# A nanobody against a Dyadobacter YdhG-like protein

The starting design is a 121-residue nanobody (VHH) that sits across helices and adjoining loops of a YdhG-like domain-containing protein from Dyadobacter. All structures and binding effects here are computed estimates, untested by experiment.

Target sequence: MRDIDRYFMEKPEPARSCLVALRHLILSFDPQIREDWQYKMPFYKLGPKRLCYLWTEKKAGTPYLGIVDGYLLDHPLLLAEKRSRMKILLINPAEDLPLETIHEILEKARANLRIQ

Starting nanobody: QVQLQESGGGLVQAGGSLRLSCAASRSISEFYSMNWYRQPPGMQRELVATIINTGSINYADSVKGRFTISRDRARNTVYLQMNSLKPEDTGVYYCNAIRRGSPPGAVDYYWGQGTQVTVSS

Numbering is sequential along each chain and follows no antibody scheme. In CDR1, Y32 rests on target L25 and L99. In CDR2, I52 packs against target H103, while N53, S56 and N58 hydrogen-bond to target E100, E107 and R110, respectively. CDR3 stretches from target A21 and H24 to the loop around target E95, and its R100 forms a salt bridge with target E100. Framework L47 and D61 meet the target near P31.

Each design adds substitutions to the current lead, initially the starting nanobody.

## CDR3 and the edges of CDR2

In silico, R100Y+A106F+Y109V has far lower affinity than the current lead. No reliable bound arrangement emerges. The substitutions remove the salt bridge to target E100, add bulk beside target S17, A21 and L97, and take away the tyrosine that lies on target H24 and bonds to the V20 backbone. Any of these could be responsible.

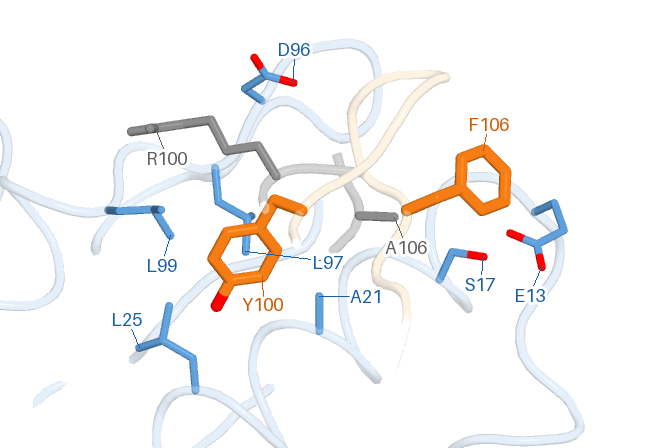
R100Y and A106F near target S17, A21, D96 and L99, with old side chains gray, new ones orange and target residues blue. Dashes in these pictures mark polar contacts in a single prediction; some don't hold up in repeat predictions, and the text doesn't count them.

For Y59F+A106F+Y109F, the predicted verdict is a severely impaired binder. Its placement on the target is uncertain. Both tyrosines lose only a hydroxyl, though Y109 needs its own to bond to the target backbone. A106F again puts a large ring where alanine just grazes the target, so crowding is plausible.

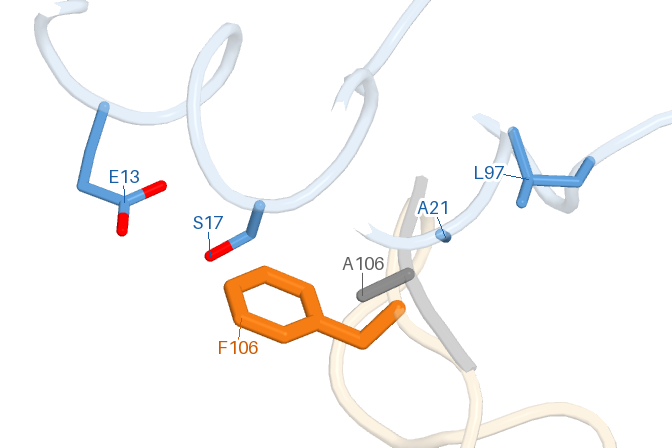
A106F beside target E13, S17, A21 and L97.

Versus the current lead, Y59F alone is predicted to bind about equally well. Either ring only brushes target P31 and Q32, although the bond from binder N53 to target E100 drops out. The previous loss therefore probably involves the CDR3 substitutions. The lead is unchanged.

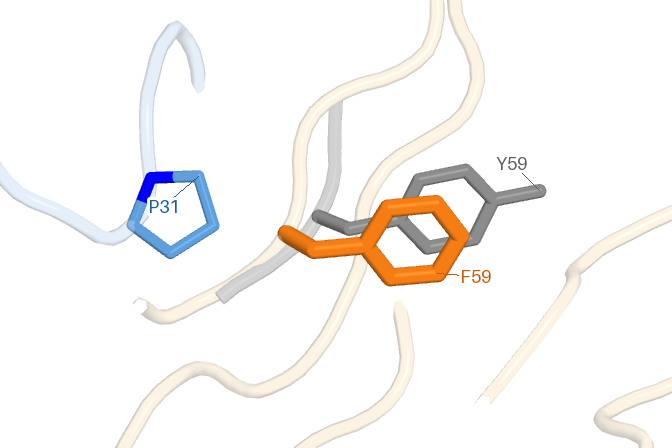
Y59F next to target P31.

In this model, I52R+P104L appears to leave the nanobody much worse at binding. The complex is too uncertain to read new contacts. A long, charged side chain replaces the isoleucine on target H103, and leucine replaces a proline that fits against target A94 and E95 and probably stiffens CDR3.

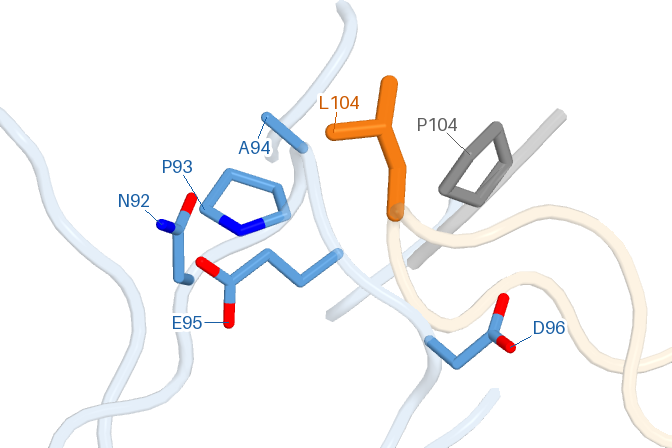
P104L, overlaid on the lead's pose, by target P93, A94, E95 and D96.

## The patch around target L99

Y32F+S102R is a probable large improvement in predicted binding. F32 keeps the packing on target L25 and L99 and adds target E100 and H103, perhaps because a ring without a hydroxyl settles better into this partly hydrophobic patch. Position 102 has no stable contact before or after. Elsewhere, binder A60 now meets target P31, and the backbone of binder D61 bonds to target Q32. The contacts point toward F32, but neither substitution is tested alone. Both carry forward in the new lead.

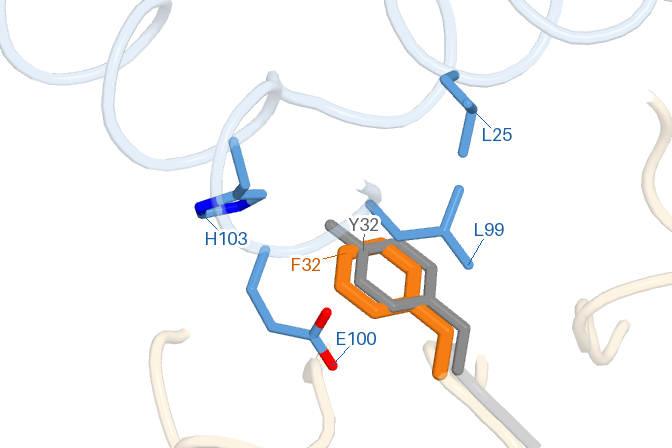
Y32F among target L25, L99, E100 and H103.

F32Y+Y109E is predicted to bind far more weakly than the current lead. The restored tyrosine touches only target L25 and L99, and the contacts of binder N53 with target E100 and binder A60 with target P31 disappear. E109 still packs on target H24 and adds a hydrogen bond to it. The result fits a preference for phenylalanine at 32, although the new charge at 109 may also cost something.

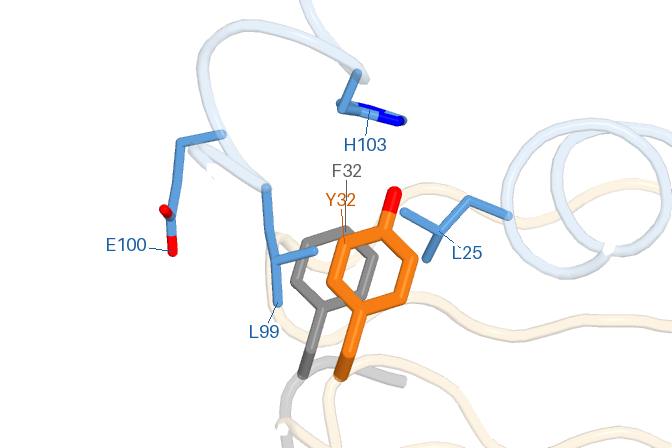
F32Y with target L25, L99, E100 and H103.

In silico, R100V falls far below the current lead in affinity. It finds no dependable pose. The lead's arginine lies along target D96 and L99, bonds to the L97 backbone and pairs with target E100. Short, branched valine presumably lacks the reach, and its side chain cannot hydrogen-bond.

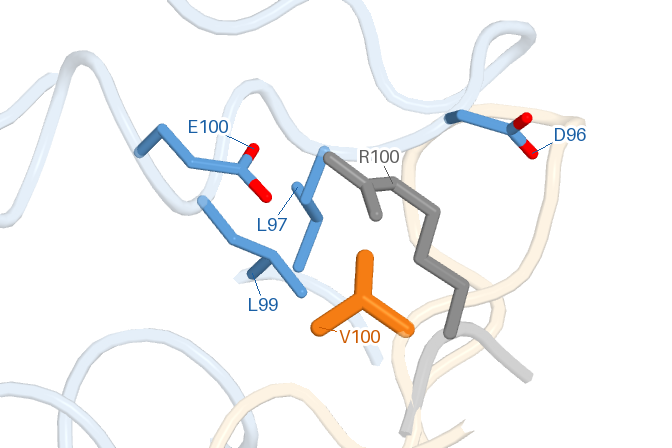
R100V, placed on the lead's pose, near target D96, L97, L99 and E100.

The computed verdict on F32A+N96W+R100K is a greatly impaired binder. Its docking is unresolved. Alanine removes the ring from target L25 and L99, tryptophan adds bulk at a binder position with no lasting target contact, and lysine keeps arginine's charge with a different hydrogen-bonding tip. Lysine cannot be judged separately here.

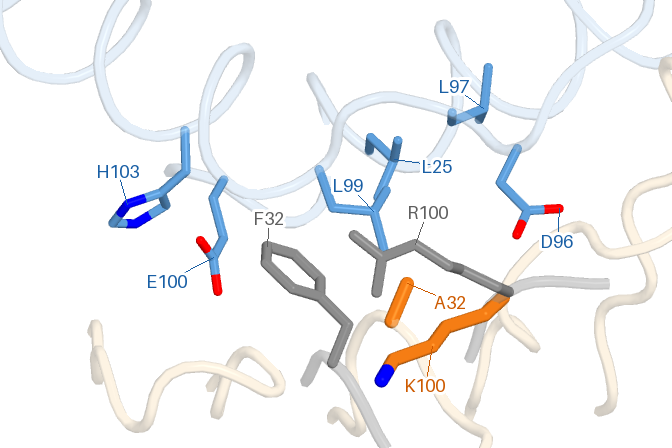
R100K and F32A around target L25, D96, L99, E100 and H103.

## CDR2 and CDR3 along the target helices

Versus the current lead, which now carries F32 and R102, Y59F is expected to bind about as well. The ring again barely reaches target P31 and Q32, so its hydroxyl seems dispensable in both backgrounds. The lead keeps Y59.

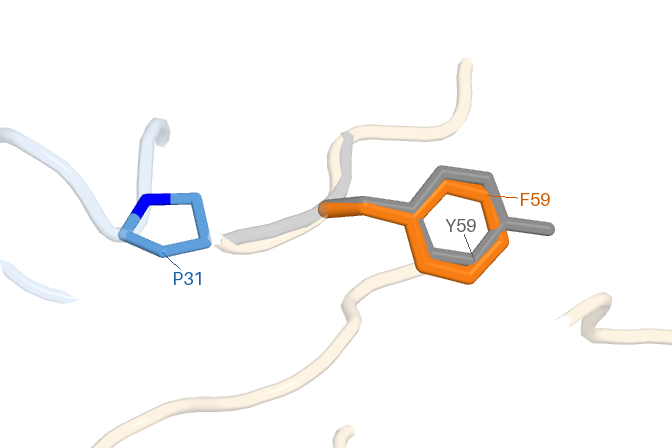
Y59F alongside target P31.

In this model, F32Y+R100Y+Y109H appears to make binding much worse. No trustworthy complex forms. The design returns the hydroxyl to position 32, exchanges the flexible arginine by target D96 for a rigid ring, and sets a smaller, more polar ring against target H24. Their effects cannot be separated.

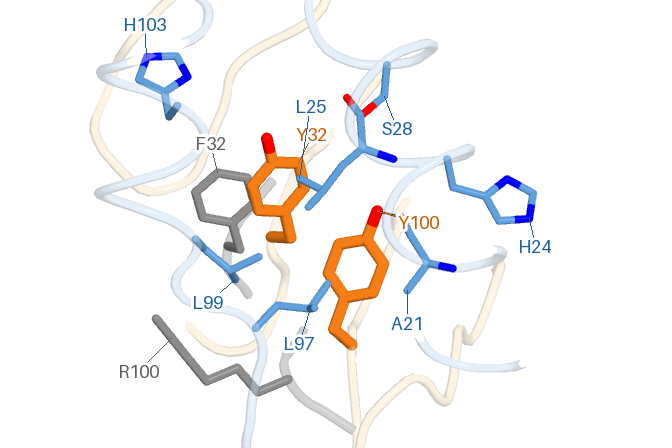
R100Y and F32Y near target H24, L25, L97, L99 and H103.

V107Y is a probable large impairment in modeled binding. The variant has no well-defined position on the target. The lead's valine packs against target A21, whose small side chain lets CDR3 approach the helix closely, and tyrosine probably does not fit there.

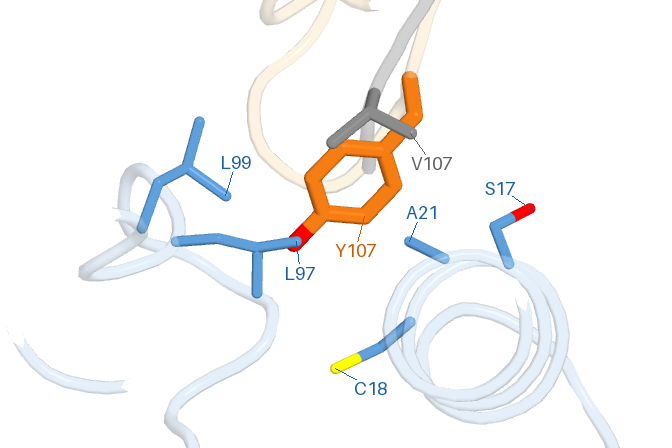
V107Y, superimposed on the lead's pose, by target S17, C18, A21 and L97.

S56M+Y59H is computed to bind far more weakly than the current lead. Methionine merely packs on target E107, where serine makes a hydrogen bond, and H59 grazes only target P31. Trading a hydroxyl for a nonpolar group beside a carboxylate is a likely cost, but histidine may contribute.

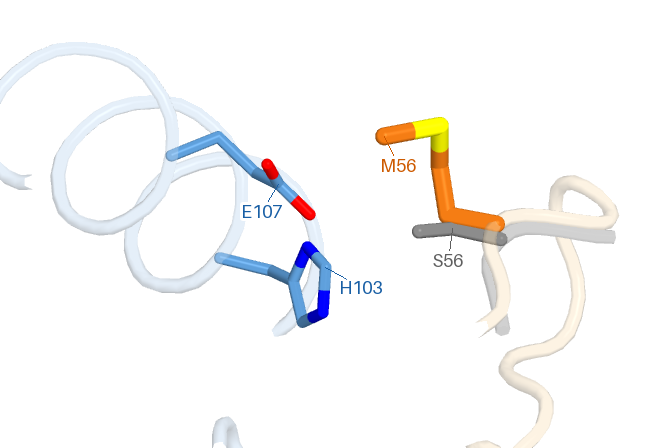
S56M facing target H103 and E107.

In silico, T50K shows a steep drop in affinity from the current lead. Its bound orientation is unclear. The threonine only lightly touches target S28 and F29, yet there may be no room for a long lysine and no partner for its charge.

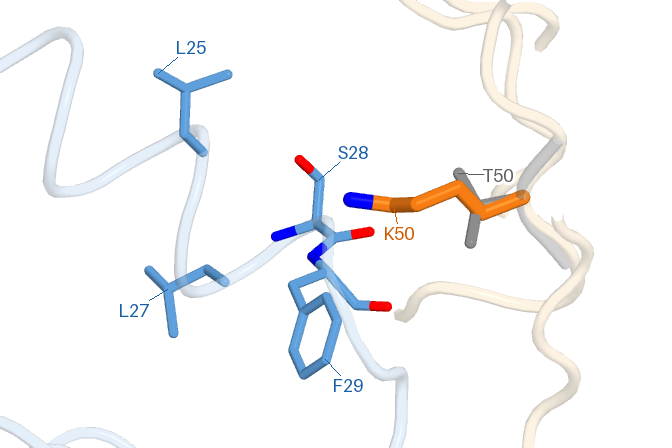
T50K, laid onto the lead's pose, near target L25, L27, S28 and F29.

For I52E+S56G, the predicted verdict is a much poorer binder. It does not settle convincingly on the target. Glutamate replaces the hydrophobic contact with target H103 and brings negative charge toward a helix already carrying E100 and E107. Glycine also gives up the hydrogen bond to target E107.

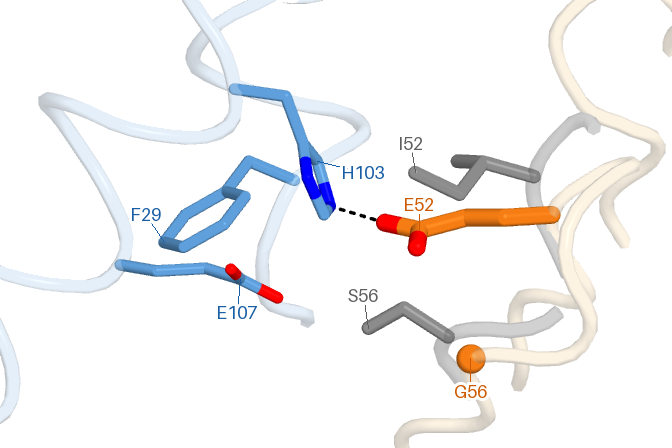
I52E and S56G near target F29, H103 and E107.

## The acidic rim and the face around target A21 and H24

Versus the current lead, R100Q is predicted to bind better. Glutamine gives up the salt bridge to target E100, but keeps the packing on target D96 and L99 and the bond to the L97 backbone, and now packs on L97 too. Together with R100V, this suggests that reach and a hydrogen-bond donor matter more than charge. This design becomes the lead.

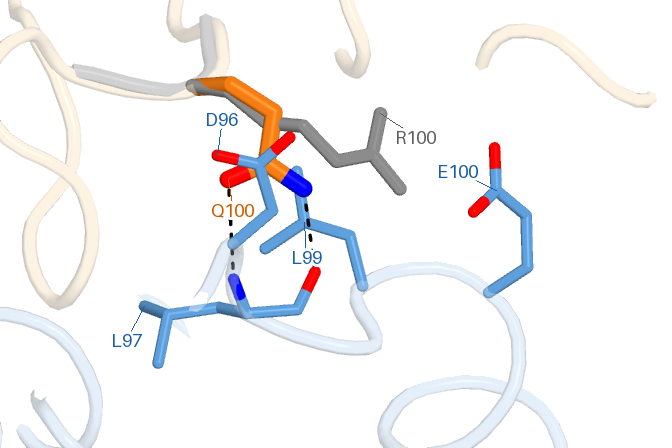
R100Q among target D96, L97, L99 and E100.

In this model, I52V+N53D+V107T appears to weaken binding greatly. No credible pose is found, modest as each substitution looks. Valine offers less surface to target H103, aspartate could repel target E100 where asparagine bonds to it, and threonine puts a hydroxyl against nonpolar target A21.

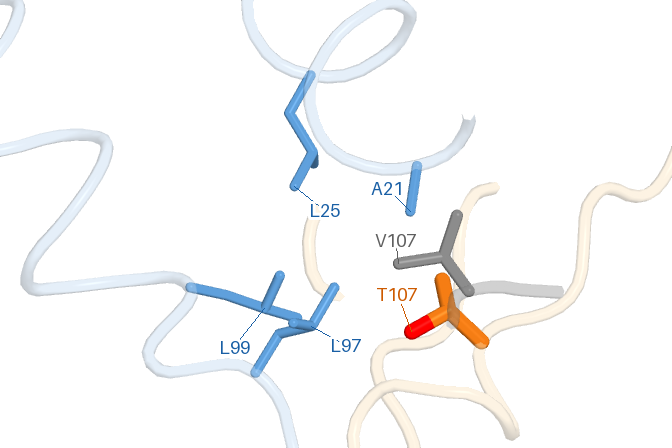
V107T, set onto the lead's pose, beside target A21, L25, L97 and L99.

N53R+T54S+Y109L is a probable improvement in computed binding. R53 turns the hydrogen bond with target E100 into a salt bridge, while position 54 has no steady contact as either residue. L109 packs on target H24 without the hydrogen bond that the lead's tyrosine makes to it. Binder Q100 gains a bond to target D96 but loses packing on L97 and L99. The salt bridge is a plausible source of the gain, though it is not isolated. All three substitutions are kept.

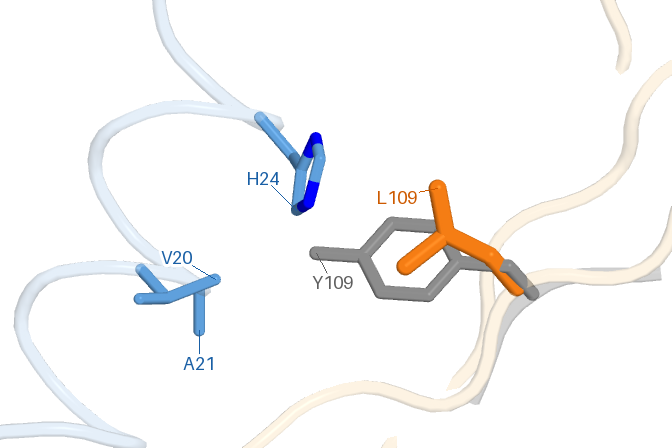
Y109L beside target V20, A21 and H24.

## What the target wants from a binder

The best design overall is Y32F+N53R+T54S+R100Q+S102R+Y109L, which is predicted to bind far better than the start and has a confidently modeled interface.

Final nanobody: QVQLQESGGGLVQAGGSLRLSCAASRSISEFFSMNWYRQPPGMQRELVATIIRSGSINYADSVKGRFTISRDRARNTVYLQMNSLKPEDTGVYYCNAIRQGRPPGAVDLYWGQGTQVTVSS

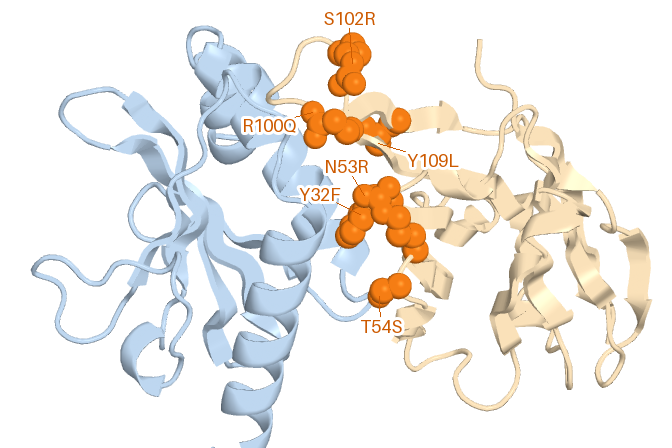
The final complex, with the target pale blue, the nanobody pale orange and side chains that differ from the start as orange spheres.

The predictions favor phenylalanine at binder position 32, against target L25, L99, E100 and H103. Around it they favor moderately sized hydrophobic residues: I52 on target H103, V107 on target A21 and L109 on target H24. Binder P104 and G105 fit the target loop at A94 and E95.

The acidic rim appears to suit hydrogen-bond donors and well-placed positive charges. In the final model, binder R53 pairs with target E100, R102 with target D96, and S56 bonds to target E107. Binder position 100 favors glutamine, which reaches target D96 and the L97 backbone. Binder T50 and N58 bond to the target backbone at S28 and F29, and N58 also to target R110.

The clearest substitutions to avoid are R100V, V107Y and T50K, each predicted to be very damaging alone. Bulk at binder position 106, charge at 52, acid at 53 and loss of the hydroxyl at 56 also look unfavorable, though only in combinations. Position 59 tolerates phenylalanine with no predicted gain.